Q: How does an antibody grip a site that mixes a nonpolar patch, exposed strand backbone and charges of both signs? That is the problem posed by this TonB C-terminal domain-containing protein from Alteromonadaceae.

The target sequence: MKTPLFYTTMLMFLSACSTVETLPSDSTGLIKLTHSREEAEKYWVASKLVAPEYPLSAARGKVAGCSRYQITIDTMGNTINAVLLESYPSNVFIAPSNAALNSWTWKPTEYNQNRTPISRTVQLDFYIEDARNYDQAKVHCAV

The starting antibody Fv: VH: DVQLQESGPGLVKPSQSLSLTCTVTGYFIASSNLSNWIRQFPGNKLEWMGYINNNGNTYYNPSLKSRISITRDTSKNQFFLQLNSVTTEDTATYYCAISSLRNTYWGQGTLVTVSA VL: DIVLTQSPTIMSVSPGEKVTLTCSASSSVRTSNLYWYQQKPGSSPKVWIYSASKLFSGVPARFSGSGSGTSYSLTISSMEAEDAASYFCLQRSSGPRTFGGGTKLELK

Backbone model:
């Protein structure tokens, strides 16, 4: 979270003479897209997506689930600042999701030639047939 | 919101290879899922052809085992069917489908005719 | 491979009548591994019933499924016009996944 964008240098940045109060948080260009996958894809599309590892104990136990994150795609197309929003079951799929997400890269669309960073949600599903918790996982992981 | 679209040639000559692409939007196929190919013959009989899972492991119908290959490109969010040495018996509507935790998604299907 | 047999191939039913479609397996199928699909002309198949008896999201309550072992059925308590479609059973219990040959349900 980069919140302390204050204009403390006055001499060269006669920006204090600008009567427009443009706070730096919007000037960083970060567009927060929590619920619009389609809108996020107008700015950045996947370039490299690494599949998460299915935990061996979950696979043997036939446990399915998901992890949902708020991520930032920076100006270089890297995934940064991945914040866990929810996981099911608790603590089962967090580690493999983090490892995969840290390797995800994105490329800007023609709409986003300026490489404007975004924040978006992503969900990683962990599906195995005959999962013993399938009905519960389907409900908890519904978007 | 999730859409699957099959694409590829609609006409293939006998003994050649049939190649189809499934393009997926609204869902990341790098996520854990089963990416299936199913075909439906004239007369409406359905045949499950095989799938590829999130680890890249494939499972094929034994009736097709030496002729079929399923692959994917997670960066393009696509998966592919190749069926070698086709005959007129391979004329069918080909569907791609994703079995996921949240839902099962199907493409609209594409007709492939095998004819000289 | 497990062969699924559906009879009859075509069934004509009047509106409001009870419909029972059958699916017979050449060897035992676990109920968790038995599915029913609905397909209308010009459309892809849709999962209708999973785990032999559980209705998929959006399926009308007049549908039900039952059975075990080698004998399964799909029932429509009162036939509606929109129920006219082909219905397929599918198993994934052993060997490759296999579909039944389907029953085309027509409104009379």
């Amino acid at each position: 979270m980069k919140t302390p964008l204050f204009y403390t240098t006055m001499l060269m940045f006669l920006s204090a003479c600008s009567t427009v109060e443009t706070l730096p948080s919007d000037s960083t260009g970060l567009i927060k897209l929590t619920h619009s996958r389609e809108e996020a894809e107008k700015y950045w599309v996947a370039s490299k997506l690494v599949a998460p590892e299915y935990p061996l104990s979950a696979a043997r136990g036939k446990v399915a689930g998901c992890s949902r994150y708020q991520i930032t795609i920076d100006t270089m197309g890297n995934t940064i600042n991945a914040v866990l929003l929810e996981s099911y079951p608790s603590n089962v799929f967090i580690a493999p999701s983090n490892a995969a997400l840290n390797s995800w890269t994105w490329k800007p669309t023609e709409y986003n030639q300026n490489r404007t960073p975004i924040s978006r949600t992503v969900q990683l599903d962990f599906y195995i047939e005959d999962a013993r918790n399938y009905d519960q996982a389907k409900v908890h992981c519904a978007v | 919101d999730v859409q699957l679209q099959e694409s590829g040639p609609g006409l293939v000559k006998p003994s050649q290879s049939l190649s189809l692409t499934c393009t997926v939007t609204g869902y990341f196929i790098a996520s854990s899922n089963l990416s299936n190919w199913i075909r439906q013959f004239p007369g409406n009989k359905l045949e499950w052809m095989g799938y590829i899972n999130n680890n890249g492991n494939t499972y094929y119908n034994p009736s097709l085992k030496s002729r079929i290959s399923i692959t994917r490109d997670t960066s393009k969010n696509q998966f592919f069917l190749q069926l070698n040495s086709v005959t007129t018996e391979d004329t069918a509507t080909y569907y791609c489908a994703i079995s996921s935790l949240r839902n099962t998604y199907w493409g609209q299907g594409t007709l492939v005719t095998v004819s000289a | 491979d497990i062969v699924l047999t559906q009879s009859p191939t075509i069934m004509s039913v009047s509106p409001g009548e009870k419909v029972t479609l059958t699916c017979s397996a050449s060897s035992s199928v676990r109920t968790s591994n038995l599915y029913w699909y609905q397909q209308k002309p010009g459309s892809s198949p849709k999962v209708w019933i999973y785990s032999a008896s559980k209705l998929f999201s959006g399926v009308p309550a007049r549908f039900s499924g039952s059975g075990s072992g080698t004998s399964y059925s799909l029932t429509i308590s009162s036939m509606e016009a929109e129920d006219a479609a082909s219905y397929f059973c599918l198993q994934r219990s052993s060997g490759p996944r296999t579909f039944g040959g389907g029953t085309k349900l027509e409104l009379k």

A: It needs to cover the nonpolar surface while giving buried polar groups partners to replace water. All structures and binding effects here are computed estimates that only experiments could confirm. Numbering is sequential along each chain, with antibody residues marked heavy or light.

Q: What does light Phe56Glu do?

A: It is expected to enhance affinity, and this design becomes the current lead. The phenylalanine in CDR-L2 only grazes target Lys138, whereas glutamate forms a salt bridge with it. Light Tyr50 also settles against that lysine. A polar group probably suits this charged neighborhood better than a bare hydrocarbon ring.

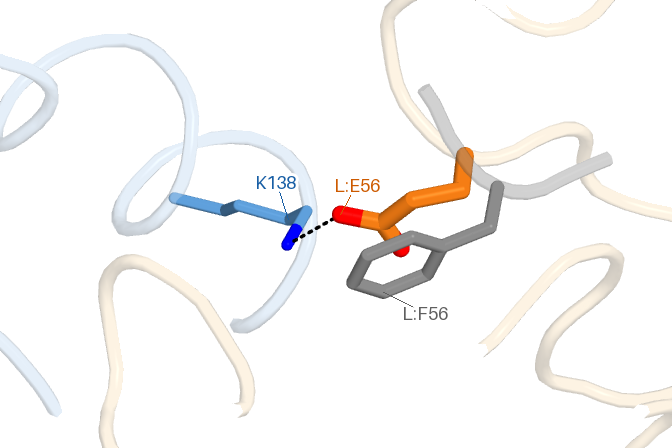
Light Phe56Glu beside target Lys138, with the old side chain gray, the new one orange and target residues blue. The close-ups each come from a single predicted structure, whose polar contacts are dashed; a bond that most other predictions lack is treated as absent in the text.

Q: What about light Asn33Leu on that lead?

A: The design underperforms badly in silico and is set aside. The CDR-L1 asparagine lightly touches target Asp130, while leucine finds no lasting contact. So faint an interaction does not explain so large a loss.

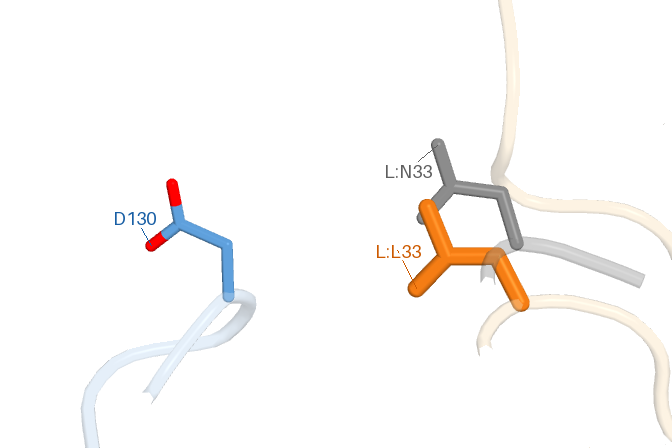
Light Asn33Leu near target Asp130.

Q: And light Arg97Phe?

A: It is expected to reduce affinity sharply, so arginine stays. This CDR-L3 residue forms a salt bridge with target Glu129, which phenylalanine cannot do. That loss is a plausible cause, though the new complex is too uncertain for its contacts to be described.

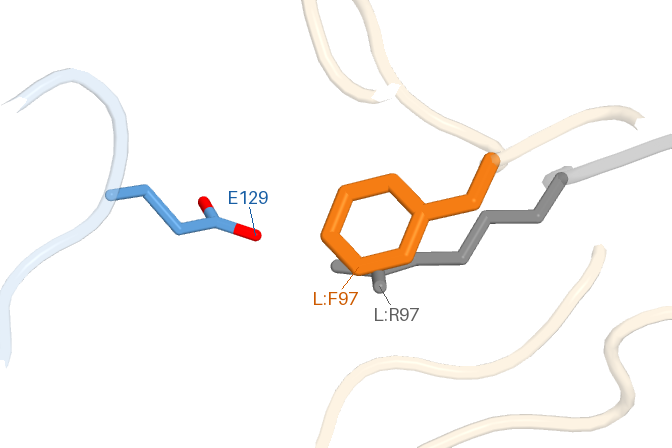
Light Arg97Phe with target Glu129.

Q: How does heavy Leu34Phe/Ser100Thr fare?

A: It outperforms the current lead in silico, and both edits carry forward. In CDR-H1, phenylalanine rests against target Tyr127 and Glu129, as leucine does. In CDR-H3, threonine skims target Tyr127, as serine does. The larger side chains may fill the space around that tyrosine more snugly, but neither edit can be credited alone.

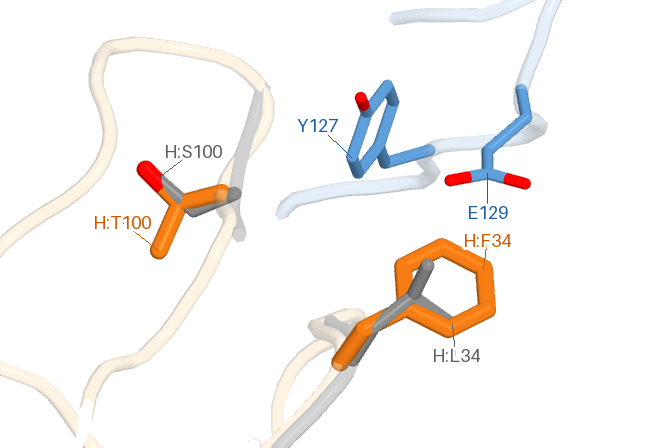
Heavy Leu34Phe/Ser100Thr with target Tyr127 and Glu129.

Q: What happens with heavy Arg102His/light Asn33Tyr?

A: This is expected to be a much weaker binder, and neither edit is kept. The CDR-H3 arginine forms a salt bridge with target Asp125, hydrogen-bonds through backbone to Lys138 and lies against Cys141 and Ala142. Histidine retains only a hydrogen bond to Asp125 and packing there and at Cys141. The light-chain tyrosine leans on target Asp130, and the antibody shifts position. Losing a long, charged side chain may be costly, but the edits' effects cannot be separated.

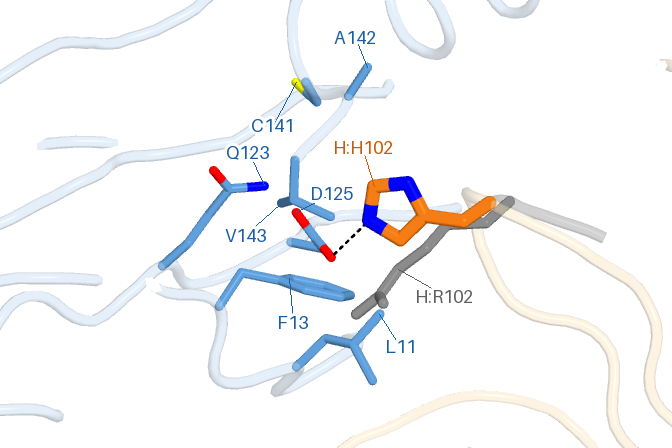
Heavy Arg102His, with the old binder overlaid on the new pose, among target residues including Asp125, Cys141 and Ala142.

Q: What is the effect of light Arg92Ser?

A: It is expected to reduce affinity greatly, so the current lead stands. The CDR-L3 arginine lies along target Glu129 and pairs with the charges of Glu129 and Asp130. Serine offers just a hydrogen bond to Glu129. Heavy-chain contacts also rearrange, losing hydrogen bonds to the backbone of target Asp125. This acidic loop appears to favor a positive partner with reach.

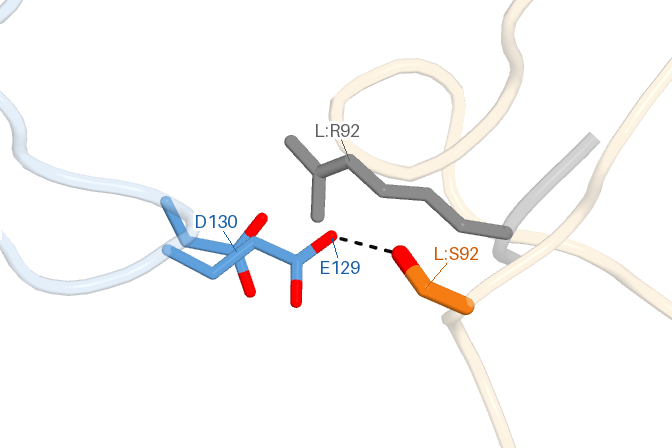
Light Arg92Ser facing target Glu129 and Asp130.

Q: And heavy Ser99Asp?

A: It performs about the same in silico and is not adopted. Either residue at this CDR-H3 position only brushes target Tyr127. Elsewhere, CDR-H1 gains contacts with target Ala51, Pro52 and Tyr127 while losing others with Arg120 and Asp125, changes that may offset each other.

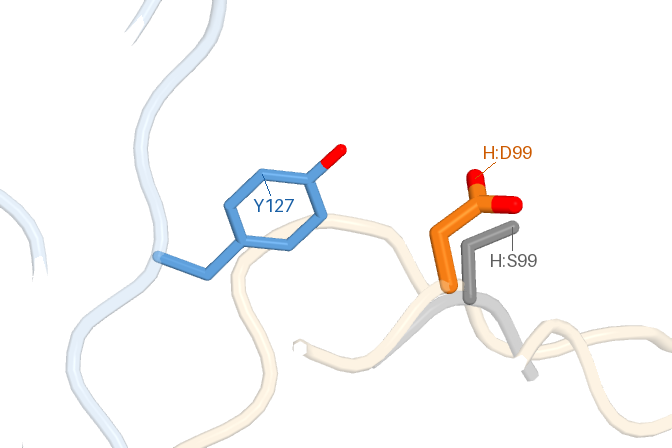
Heavy Ser99Asp near target Tyr127.

Q: How about heavy Asn55Ser/light Asn33Leu?

A: The design underperforms in silico and is dropped. In CDR-H2, serine gives up asparagine's faint contact with target Ala51. The light-chain leucine this time sits against target Glu129 and Asp130, but heavy Ser32 loses its backbone pairing with target Asp125 and its contact with Phe126, despite gains nearby. Every design replacing light Asn33 falls behind, suggesting a small polar residue suits that spot, although the heavy edit may contribute here.

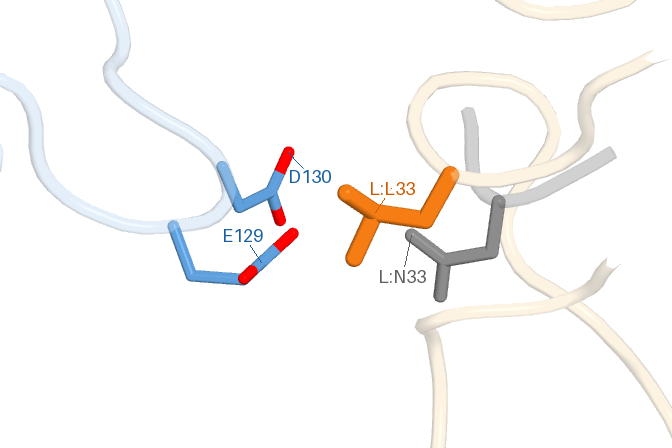
Light Asn33Leu with target Glu129 and Asp130.

Q: What does heavy Ala30Val do?

A: It is expected to enhance affinity and joins the current lead. In CDR-H1, alanine touches only target Leu49, while valine also reaches Val50, Ala51 and Trp104. Its branched side chain probably buries more of this nonpolar patch. Light Ser32 also gains a hydrogen bond to target Asp130, though heavy Thr74 and Ser75 in the framework lose theirs to the target backbone.

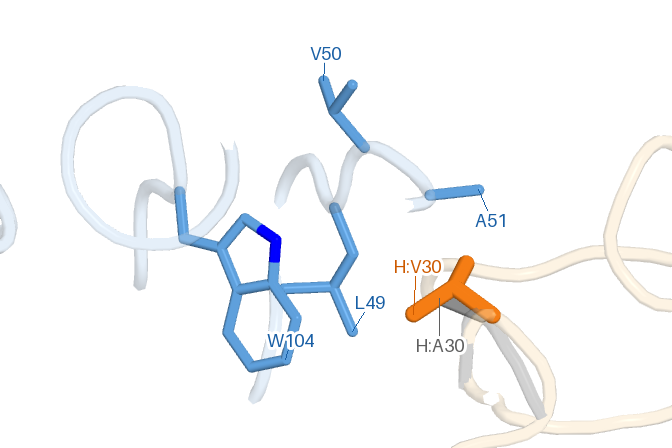
Heavy Ala30Val among target Leu49, Val50, Ala51 and Trp104.

Q: And heavy Ser35Trp, in the same loop?

A: That design is expected to be a far weaker binder, so serine stays. Neither residue holds a contact with the target, yet heavy Tyr27 stops pressing against target Asp125, and heavy Phe28 parts from target Trp104 and Val122. The bulky ring may distort CDR-H1 from behind.

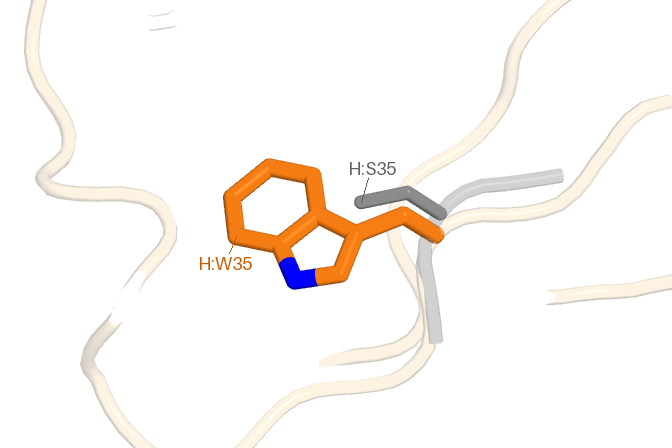
Heavy Ser35Trp, with no target residue close enough to be drawn.

Q: What comes of light Ser32Lys?

A: Predicted affinity is essentially unchanged, and so the current lead stands. In CDR-L1, serine's hydrogen bond to target Asp130 gives way to glancing contacts with Asp130, Ala131 and Arg132. The lysine forms no salt bridge despite the nearby acid.

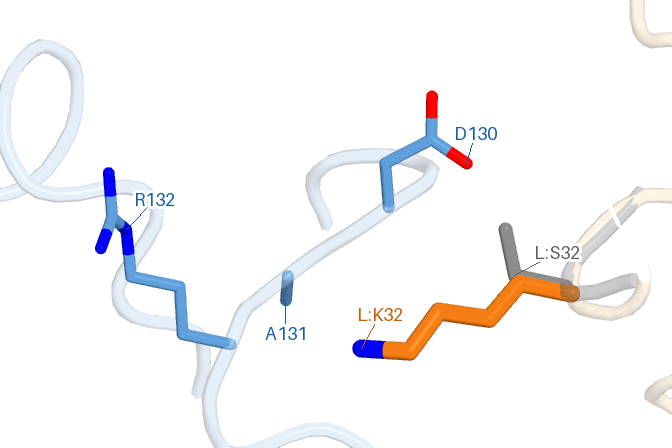
Light Ser32Lys near target Asp130, Ala131 and Arg132.

Q: How does light Lys54Arg compare?

A: It roughly matches the current lead in silico, and lysine is retained. Both CDR-L2 side chains form a salt bridge with target Asp135, although arginine lacks lysine's additional packing there. The charge seems to matter more than the group carrying it.

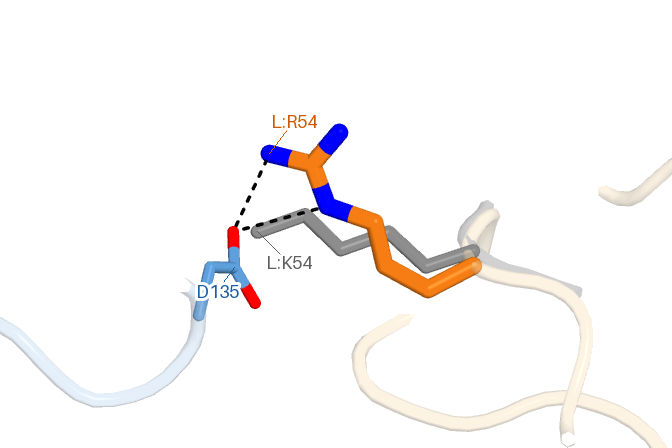
Light Lys54Arg beside target Asp135.

Q: What about heavy Tyr27Ala?

A: It is expected to reduce affinity substantially and is not kept. This CDR-H1 tyrosine rests against target Asp125 and hydrogen-bonds to it, whereas alanine makes no stable contact. Heavy Asp1 also loses its salt bridge with target Arg37, and heavy Phe28 and Val30 lose some packing. The ring may therefore brace its neighbors as well as engage the target.

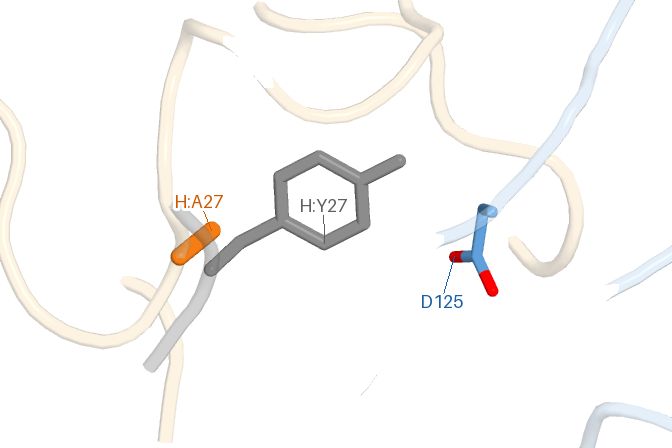
Heavy Tyr27Ala with target Asp125.

Q: And heavy Thr100Gly?

A: The design underperforms by a wide margin in silico, so threonine remains. Threonine only skims target Tyr127, and glycine skims Tyr127 and Tyr134, which explains little. However, heavy Leu101 loses contact with target Lys138, and heavy Ser32 loses a hydrogen bond to target Asp125. Glycine may leave CDR-H3 too flexible.

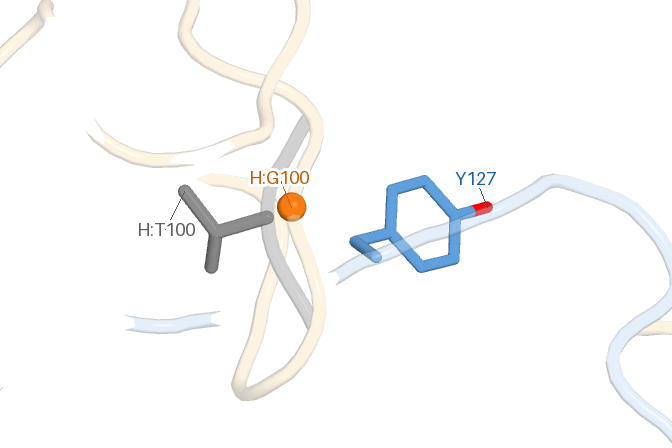
Heavy Thr100Gly near target Tyr127.

Q: What does light Glu56Tyr do?

A: It is expected to leave affinity about level, and glutamate is kept. The salt bridge with target Lys138 becomes a passing touch, with some heavy-chain contacts shifting too. That bridge thus seems dispensable in this background, perhaps because tyrosine, unlike the original phenylalanine, still offers a polar group.

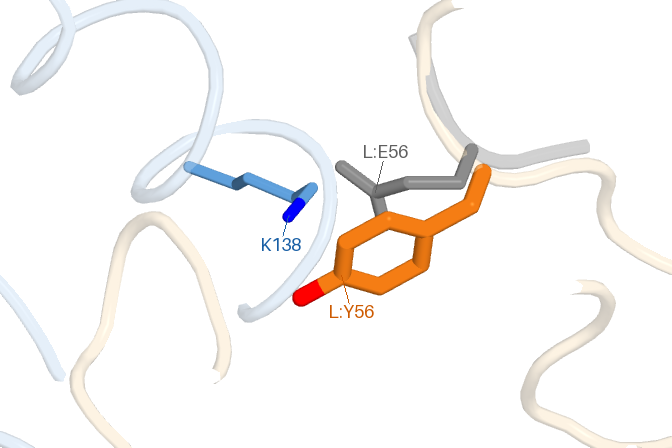
Light Glu56Tyr beside target Lys138.

Q: Which design comes out best overall?

A: The one combining heavy Ala30Val/Leu34Phe/Ser100Thr with light Phe56Glu. It is expected to be a much stronger binder than the starting antibody, and its interface is predicted with confidence.

Its sequence: VH: DVQLQESGPGLVKPSQSLSLTCTVTGYFIVSSNFSNWIRQFPGNKLEWMGYINNNGNTYYNPSLKSRISITRDTSKNQFFLQLNSVTTEDTATYYCAISTLRNTYWGQGTLVTVSA VL: DIVLTQSPTIMSVSPGEKVTLTCSASSSVRTSNLYWYQQKPGSSPKVWIYSASKLESGVPARFSGSGSGTSYSLTISSMEAEDAASYFCLQRSSGPRTFGGGTKLELK

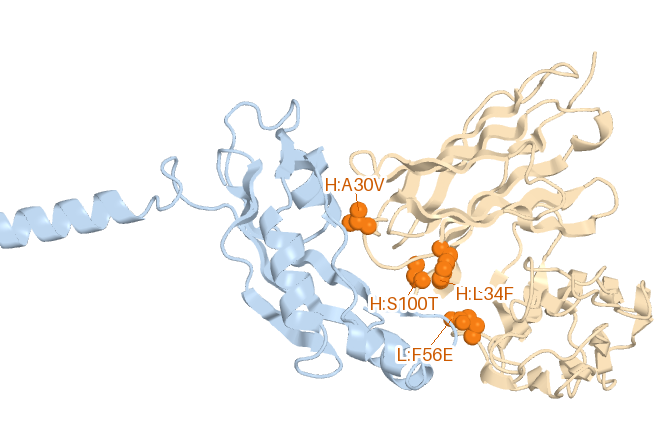
The whole final complex, with the target pale blue, the antibody pale orange and side chains that differ from the start as orange spheres.

Q: So what does this target want from a binder?

A: The predictions favor nonpolar side chains, heavy Phe28 and Val30, on the patch around target Leu49 and Trp104, with heavy Phe34 and Leu101 against target Tyr127. Small polar heavy Ser31 and Ser32 hydrogen-bond to the target's strand backbone, while heavy Tyr27 and Arg102 meet target Asp125.

They also favor positive partners for the other acids: light Arg92 and Arg97 at target Glu129, and lysine or arginine at light position 54 for target Asp135. Beside target Lys138, light position 56 accepts glutamate or tyrosine.

They disfavor removing the CDR-L3 arginines or the heavy Tyr27 ring, placing large hydrophobic residues at heavy position 35 or light position 33, and putting glycine at heavy position 100. Those last positions hardly touch the target, yet editing them can sharply lower predicted affinity.